The target is a carrier domain-containing protein from Methylobacterium variabile, possibly a single domain of it.

Target sequence: MTEDAVLAELGPLFEEIFGEPIALSPGLTAEDVEGWDSTRMIEIIVAVEAHFRITLTTREVDGLRSVGDLAAVIVRRSAGRLTGG

Starting nanobody, numbered sequentially along the chain: QVQLQESGGGLVQPGGSLRLSCAASGRFLFIYVMGWFRQAPGKGREFVASIDAKRGSIDYTDSVKGRFTISRDNAKNTMYLQMNNLKPEDTATYYCARGKDFDVGTGEEDYDHWGQGTQVTVSS

A model of the two together, with the target as the first chain:
Amino acid sequence: MTEDAVLAELGPLFEEIFGEPIALSPGLTAEDVEGWDSTRMIEIIVAVEAHFRITLTTREVDGLRSVGDLAAVIVRRSAGRLTGG
Amino acid sequence: QVQLQESGGGLVQPGGSLRLSCAASGRFLFIYVMGWFRQAPGKGREFVASIDAKRGSIDYTDSVKGRFTISRDNAKNTMYLQMNNLKPEDTATYYCARGKDFDVGTGEEDYDHWGQGTQVTVSS
Repeated sequence: MTEDAVLAELGPLFEEIFGEPIALSPGLTAEDVEGWDSTRMIEIIVAVEAHFRITLTTREVDGLRSVGDLAAVIVRRSAGRLTGG
Repeated sequence: QVQLQESGGGLVQPGGSLRLSCAASGRFLFIYVMGWFRQAPGKGREFVASIDAKRGSIDYTDSVKGRFTISRDNAKNTMYLQMNNLKPEDTATYYCARGKDFDVGTGEEDYDHWGQGTQVTVSS
């Protein structure tokens, strides 16, 4: 799965969480989105783990600076599951 | 790197109240399991309370239930421990801590970031 494909799948998840469409791009940060606090961040983590069937560590979450970083982590975790199967 | 700093300790009479604060450097303190531990002189660190926002749960050790309340303030990026009806056996150094992962228990080995500690002394 590509990072672009992951970004496309993230769109609906973010829309449900924030209650409005969010234009996702690799450079988008939490500061760019009104209302992205710890509560929304938790909701994003839970939704991502459920949707992509992956588990994120605290170290991976600590390293996130943008939606692009999130997409990259998702690609890595999803590929590891498929190839390691 | 996350740095944790406790404040709010002090000397108080039995039955009194204190509120401890744990300030963190970091982006989203409250997405992690956070805990309060305490250590009396000559003893190991004892679990007091934890807050797990991801799972929506709060835990307390039995000896503080009904007297202590853990909470958080997202706007201030700060966790609190409200301690009411304090007893001499509550005398200890109190530490805030962050869990190693999103699914941690009550043992100190499950936590990997610790504050410096704040002293609470309950005496008449």

All structures and effects on binding described here are computed predictions, not measurements.

Trial 1 tests I31L, under which interaction with the target is predicted to be disfavoured relative to the starting design. In CDR1, I31 rests against target S38, M41 and I42, whereas the leucine variant cannot be placed reliably. The two side chains match in size and are both hydrophobic, so the position of the branch probably matters.

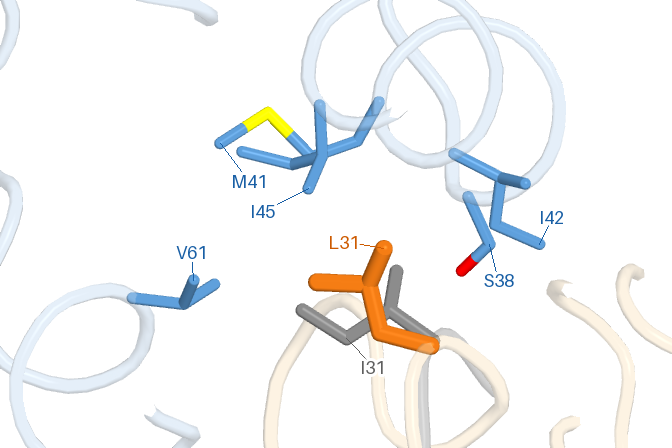
The I31L site, with the old side chain in gray, the new one in orange and target S38, M41, I42, I45 and V61 in blue. Each close-up shows one of several predicted models, with close polar atoms joined by dashes; the description keeps to bonds found in a majority of the models.

In trial 2, the Y32M variant is a weaker predicted binder than the running best, still the starting design. Y32, in CDR1, lies against target T58 and hydrogen-bonds to target D62. Methionine has neither the ring nor a donor for that carboxylate, which may be why no clear binding mode emerges.

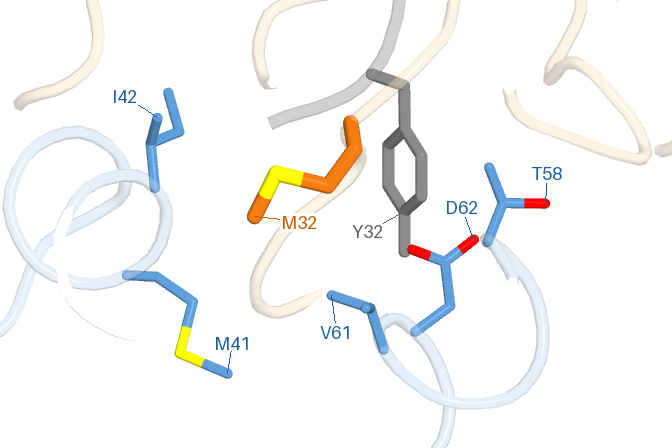
Y32M beside target M41, I42, T58, V61 and D62.

Trial 3 evaluates F28Y, and the resulting nanobody is expected to bind more loosely than the running best. This CDR1 phenylalanine nestles among target A30, W36, D37, S38 and M41. With tyrosine the complex becomes uncertain, suggesting that the site lacks room or a partner for the added hydroxyl.

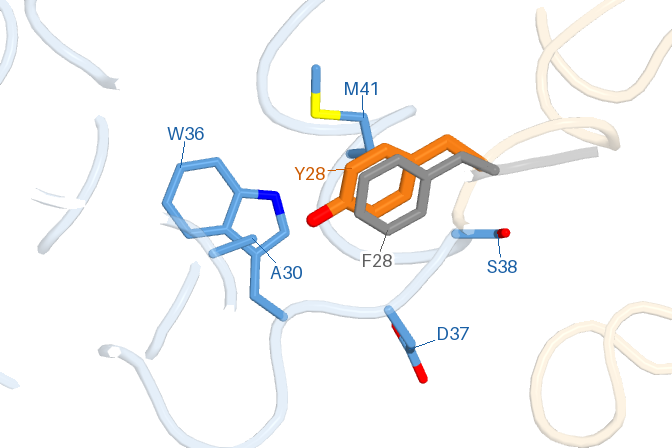
F28Y among target A30, W36, D37, S38 and M41.

Judged against the running best, the R98Q variant of trial 4 has a looser predicted hold on the target. R98, in CDR3, forms a salt bridge with target D62. Glutamine is polar but neutral, and the loss of charge pairing plausibly explains why the variant finds no settled position.

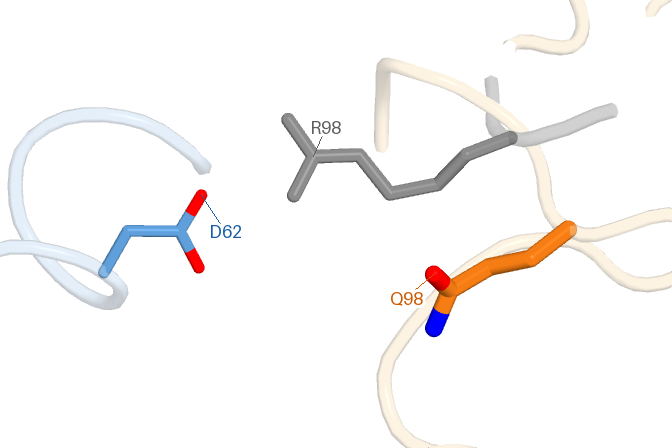
R98Q and target D62.

The R27Y/F102L change in trial 5 is predicted to hurt binding. R27 in CDR1 has no consistent partner at this stage, while F102 in CDR3 covers target T57, T58 and V61. The variant has no dependable bound arrangement. Leucine may cover that patch less well than a ring, but the two substitutions cannot be separated.

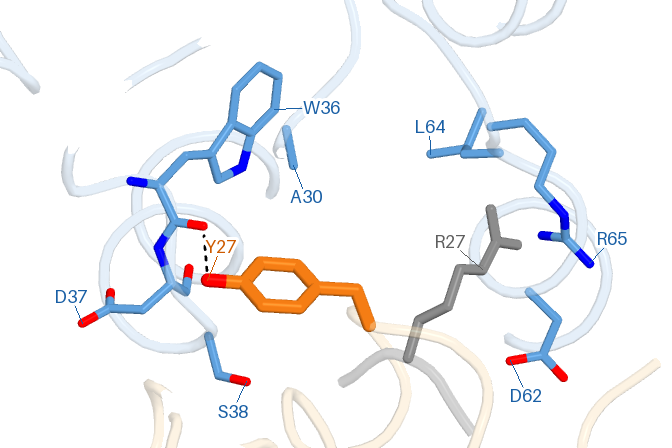
R27Y with nearby target residues, including A30, W36, D37 and S38.

Under the K54N/K100Y variant of trial 6, the modelled interaction is disfavoured. K54 in CDR2 touches target V46 and pairs with target E49, and K100 in CDR3 hydrogen-bonds through its backbone to target T58. The variant gives up both positive charges and is not placed with confidence, so the contacts do not show which substitution is responsible.

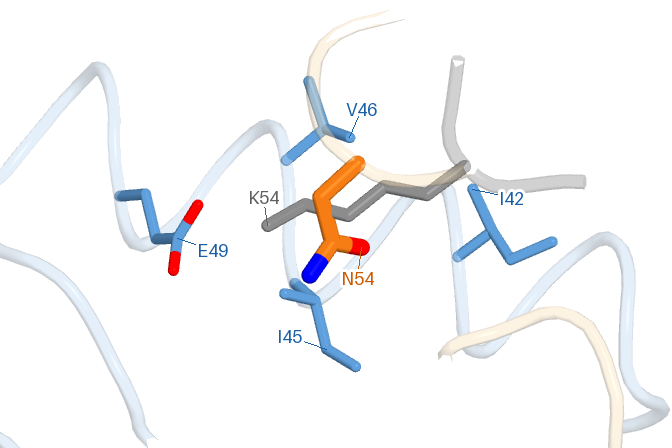
K54N facing target I42, I45, V46 and E49.

In trial 7, the D101I variant is a stronger predicted binder than the running best. D101, in CDR3, only grazes target T57 and T58. Isoleucine packs against both and against target V61, and its backbone takes over the hydrogen bond to T58 from binder K100. A nonpolar side chain probably suits these methyl-bearing residues better than a carboxylate does. CDR1 also adjusts: F28 and I31 leave target S38, F30 gains a backbone hydrogen bond to it, and I31 reaches target I45 and V61. D101I is carried forward.

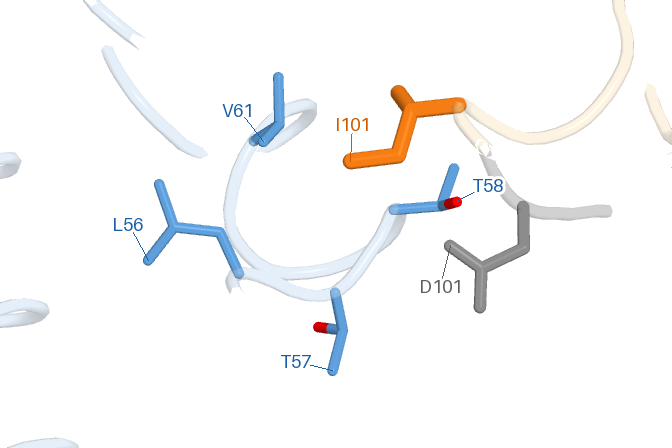
D101I alongside target L56, T57, T58 and V61.

Trial 8 evaluates L29I/F30R, which is expected to bind far more loosely than the running best. Both CDR1 residues make backbone hydrogen bonds to target S38, and no reliable complex is obtained once they are replaced. A β-branch at 29 or a charge at 30 might disturb the loop shape that presents this backbone.

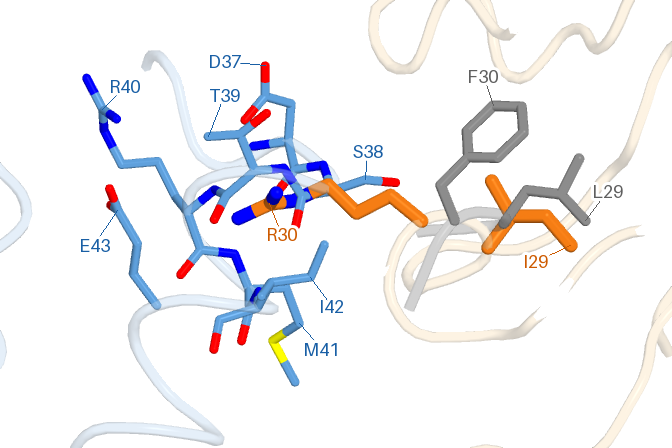
L29I/F30R laid onto the earlier design's pose, with target residues D37 to E43.

Compared with the running best, the L29F/G99I variant of trial 9 has a much looser computed hold. The backbone of binder L29 bonds to target S38, while G99 in CDR3 just brushes target T58. The variant's placement is unresolved. Both substitutions add bulk, and replacing glycine also restricts the backbone, so either could distort its loop.

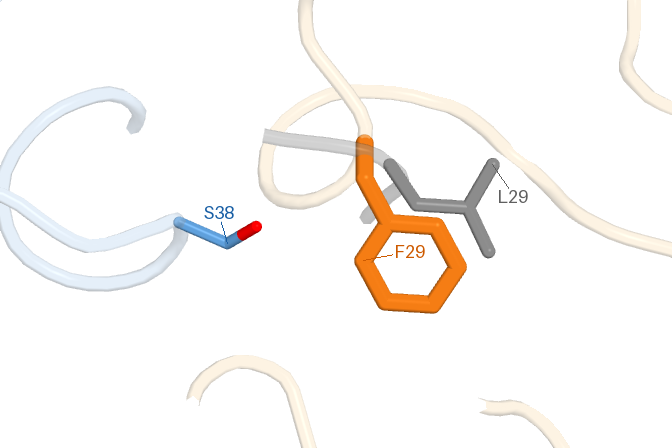
L29F laid onto the earlier design's pose, near target S38.

The A53W/K100T change in trial 10 hurts predicted binding. A53 in CDR2 makes only marginal contact with target I42, and binder K100 now leans on target T58. No convincing pose is found for the variant. Tryptophan may be too large for the space beside I42, although the shorter threonine could also contribute.

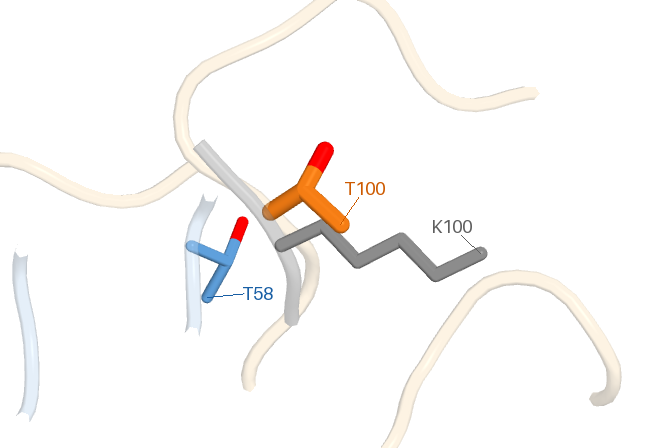
K100T next to target T58.

Trial 11 returns to F28Y, now alongside D101I, and interaction is predicted to be strongly disfavoured. Here binder F28 sits against target A30, W36, D37 and M41, and tyrosine again leaves the binding mode undefined. A loss in both backgrounds supports the inference that this site prefers a ring without a hydroxyl.

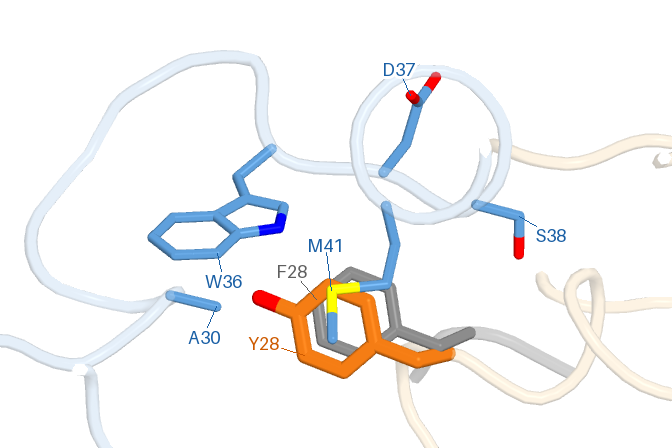
F28Y laid onto the earlier design's pose, with target A30, W36, D37, S38 and M41.

In trial 12, the K100A/I101T variant is modelled as a weaker binder than the running best. Binder K100 contacts target T58, and I101 spans target T57, T58 and V61. Shortening one and making the other more polar plausibly thins the nonpolar contact of CDR3, though the variant's structure is too uncertain to confirm this.

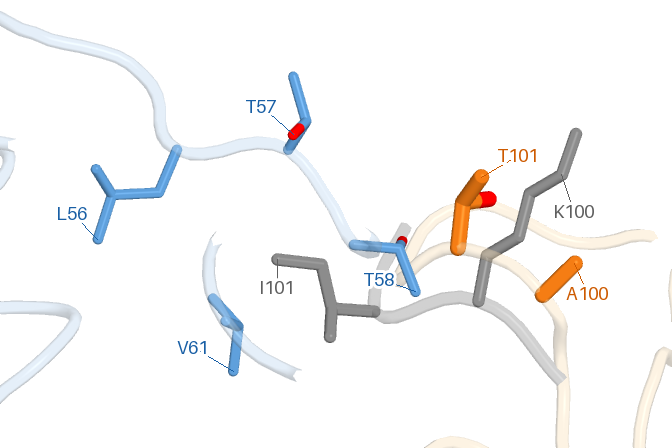
K100A/I101T laid onto the earlier design's pose, with target L56, T57, T58 and V61.

Trial 13 evaluates Y32F/K54I, and the result is a far looser predicted binder than the running best. Binder Y32 contacts target T58 and D62, hydrogen-bonding to the latter, while K54 lies on target I42 and V46 and pairs with target E49. Neither new side chain can make those polar interactions, and the variant lacks a trustworthy pose. The missing hydroxyl is one possible cause, but its effect is not isolated.

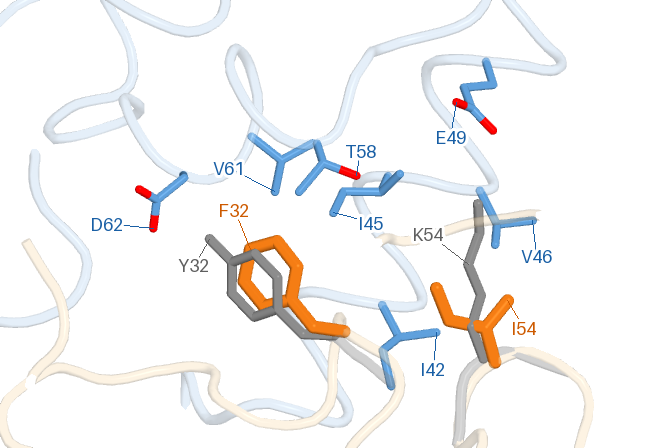
Y32F/K54I with target I42, I45, V46, E49, T58, V61 and D62.

Judged against the running best, I101T alone, in trial 14, loosens the predicted hold. Threonine touches target T55 in place of T57, T58 and V61, and the backbone hydrogen bond to T58 passes to binder G99. In CDR1, F28 and I31 regain target S38, but R27 and F28 lose target A30, and R27 loses a hydrogen bond to the backbone of target W36. Since threonine keeps the β-branch, the larger nonpolar surface of isoleucine is probably what counts.

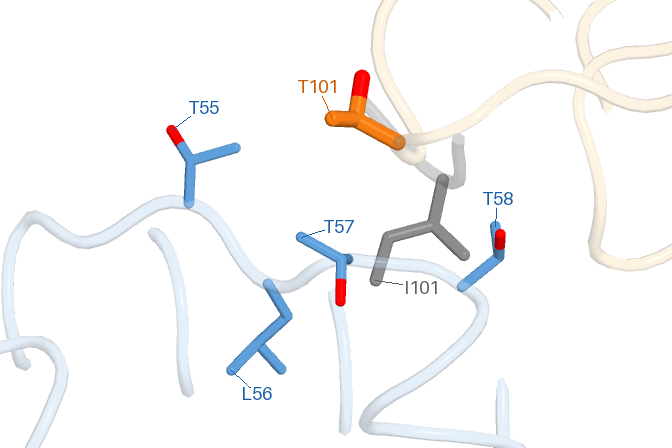
I101T with the old binder laid onto the new pose, beside target T55, L56, T57 and T58.

The I31V change in trial 15 is predicted to help binding greatly. Binder I31 contacts target M41, I42, I45 and V61, whereas valine keeps only M41 and I45. Binder I101 also parts from target V61. Lost contacts do not by themselves explain a gain. Taken with I31L, the result suggests a tight space best fitted by a small, β-branched side chain. I31V joins D101I in the running best.

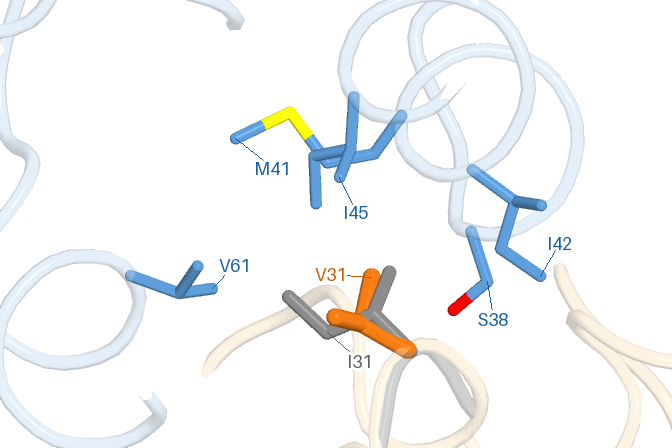
I31V among target S38, M41, I42, I45 and V61.

Under the K100N variant of trial 16, interaction is expected to be disfavoured. Binder K100 only skims target T58 in the running best. Asparagine packs against it, and binder I101 recovers its contact with target V61. These added contacts do not account for the decline, and lysine is retained.

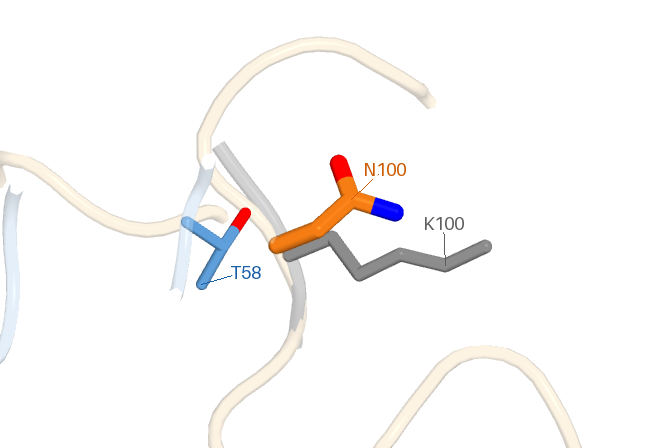
K100N beside target T58.

In trial 17, the R27K/K54M variant is a stronger predicted binder than the running best. At binder position 27, lysine keeps arginine's hydrogen bond to the backbone of target W36 but not its contact with target A30. At 54, methionine gives up target V46 and the salt bridge to target E49, and lies on target I42 and I45. A flexible nonpolar chain may suit this hydrophobic helix face, and the salt bridge appears dispensable. Neither substitution can be credited alone, and both are kept.

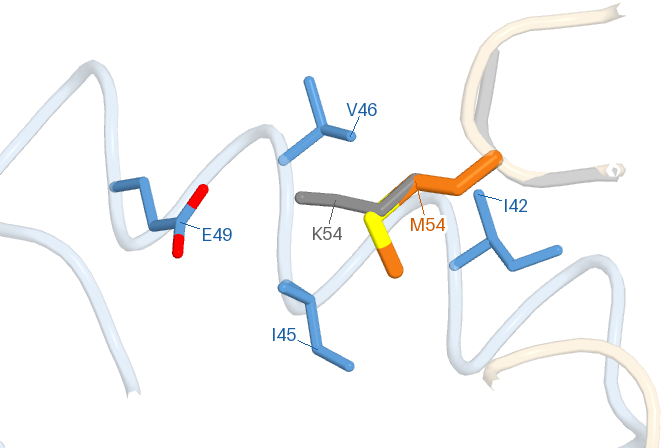
K54M facing target I42, I45, V46 and E49.

The best design overall is R27K/I31V/K54M/D101I, which is predicted to bind far better than the starting nanobody and has a confidently modelled interface.

Final sequence: QVQLQESGGGLVQPGGSLRLSCAASGKFLFVYVMGWFRQAPGKGREFVASIDAMRGSIDYTDSVKGRFTISRDNAKNTMYLQMNNLKPEDTATYYCARGKIFDVGTGEEDYDHWGQGTQVTVSS

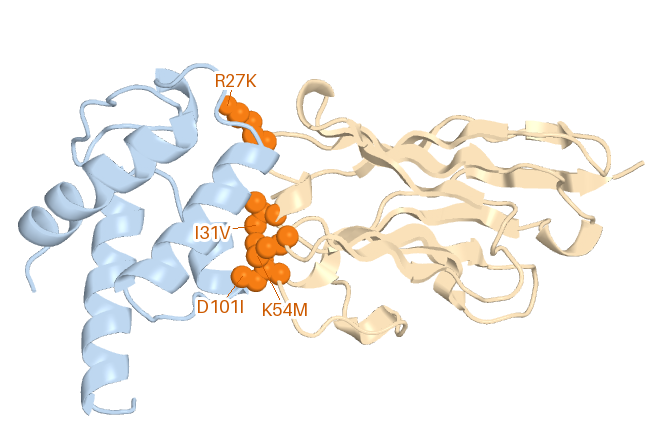
The final complex, with the target in pale blue, the binder in pale orange and side chains that differ from the start as orange spheres.

The predictions favour a binder that covers the target's hydrophobic helix face with well-fitted nonpolar side chains. CDR1 carries much of the interface, with phenylalanine at 28 against target A30, W36, D37 and M41, and compact valine at 31 against target M41 and I45. Methionine at 54 extends this cover to target I42, although it is tested only together with lysine at 27. In CDR3, isoleucine at 101 is preferred to aspartate or threonine against target T57 and T58.

Polar contacts surround this core. Target D62 takes a hydrogen bond from binder Y32 and a salt bridge from binder R98, favouring an aromatic donor and a positive charge at those positions. The binder backbone bonds to target S38 at positions 29 and 30 and to target T58 at 101, while binder K27 bonds to the backbone of target W36 and framework N74 to target T39.

The predictions argue against tyrosine at binder position 28, leucine at 31, methionine at 32, glutamine at 98 and asparagine at 100. Replacing L29 or F30, or adding bulk at 53 or 99, also looks unfavourable, though only on the evidence of paired substitutions. On this surface, the fit of a side chain appears to matter more than how many target residues it touches.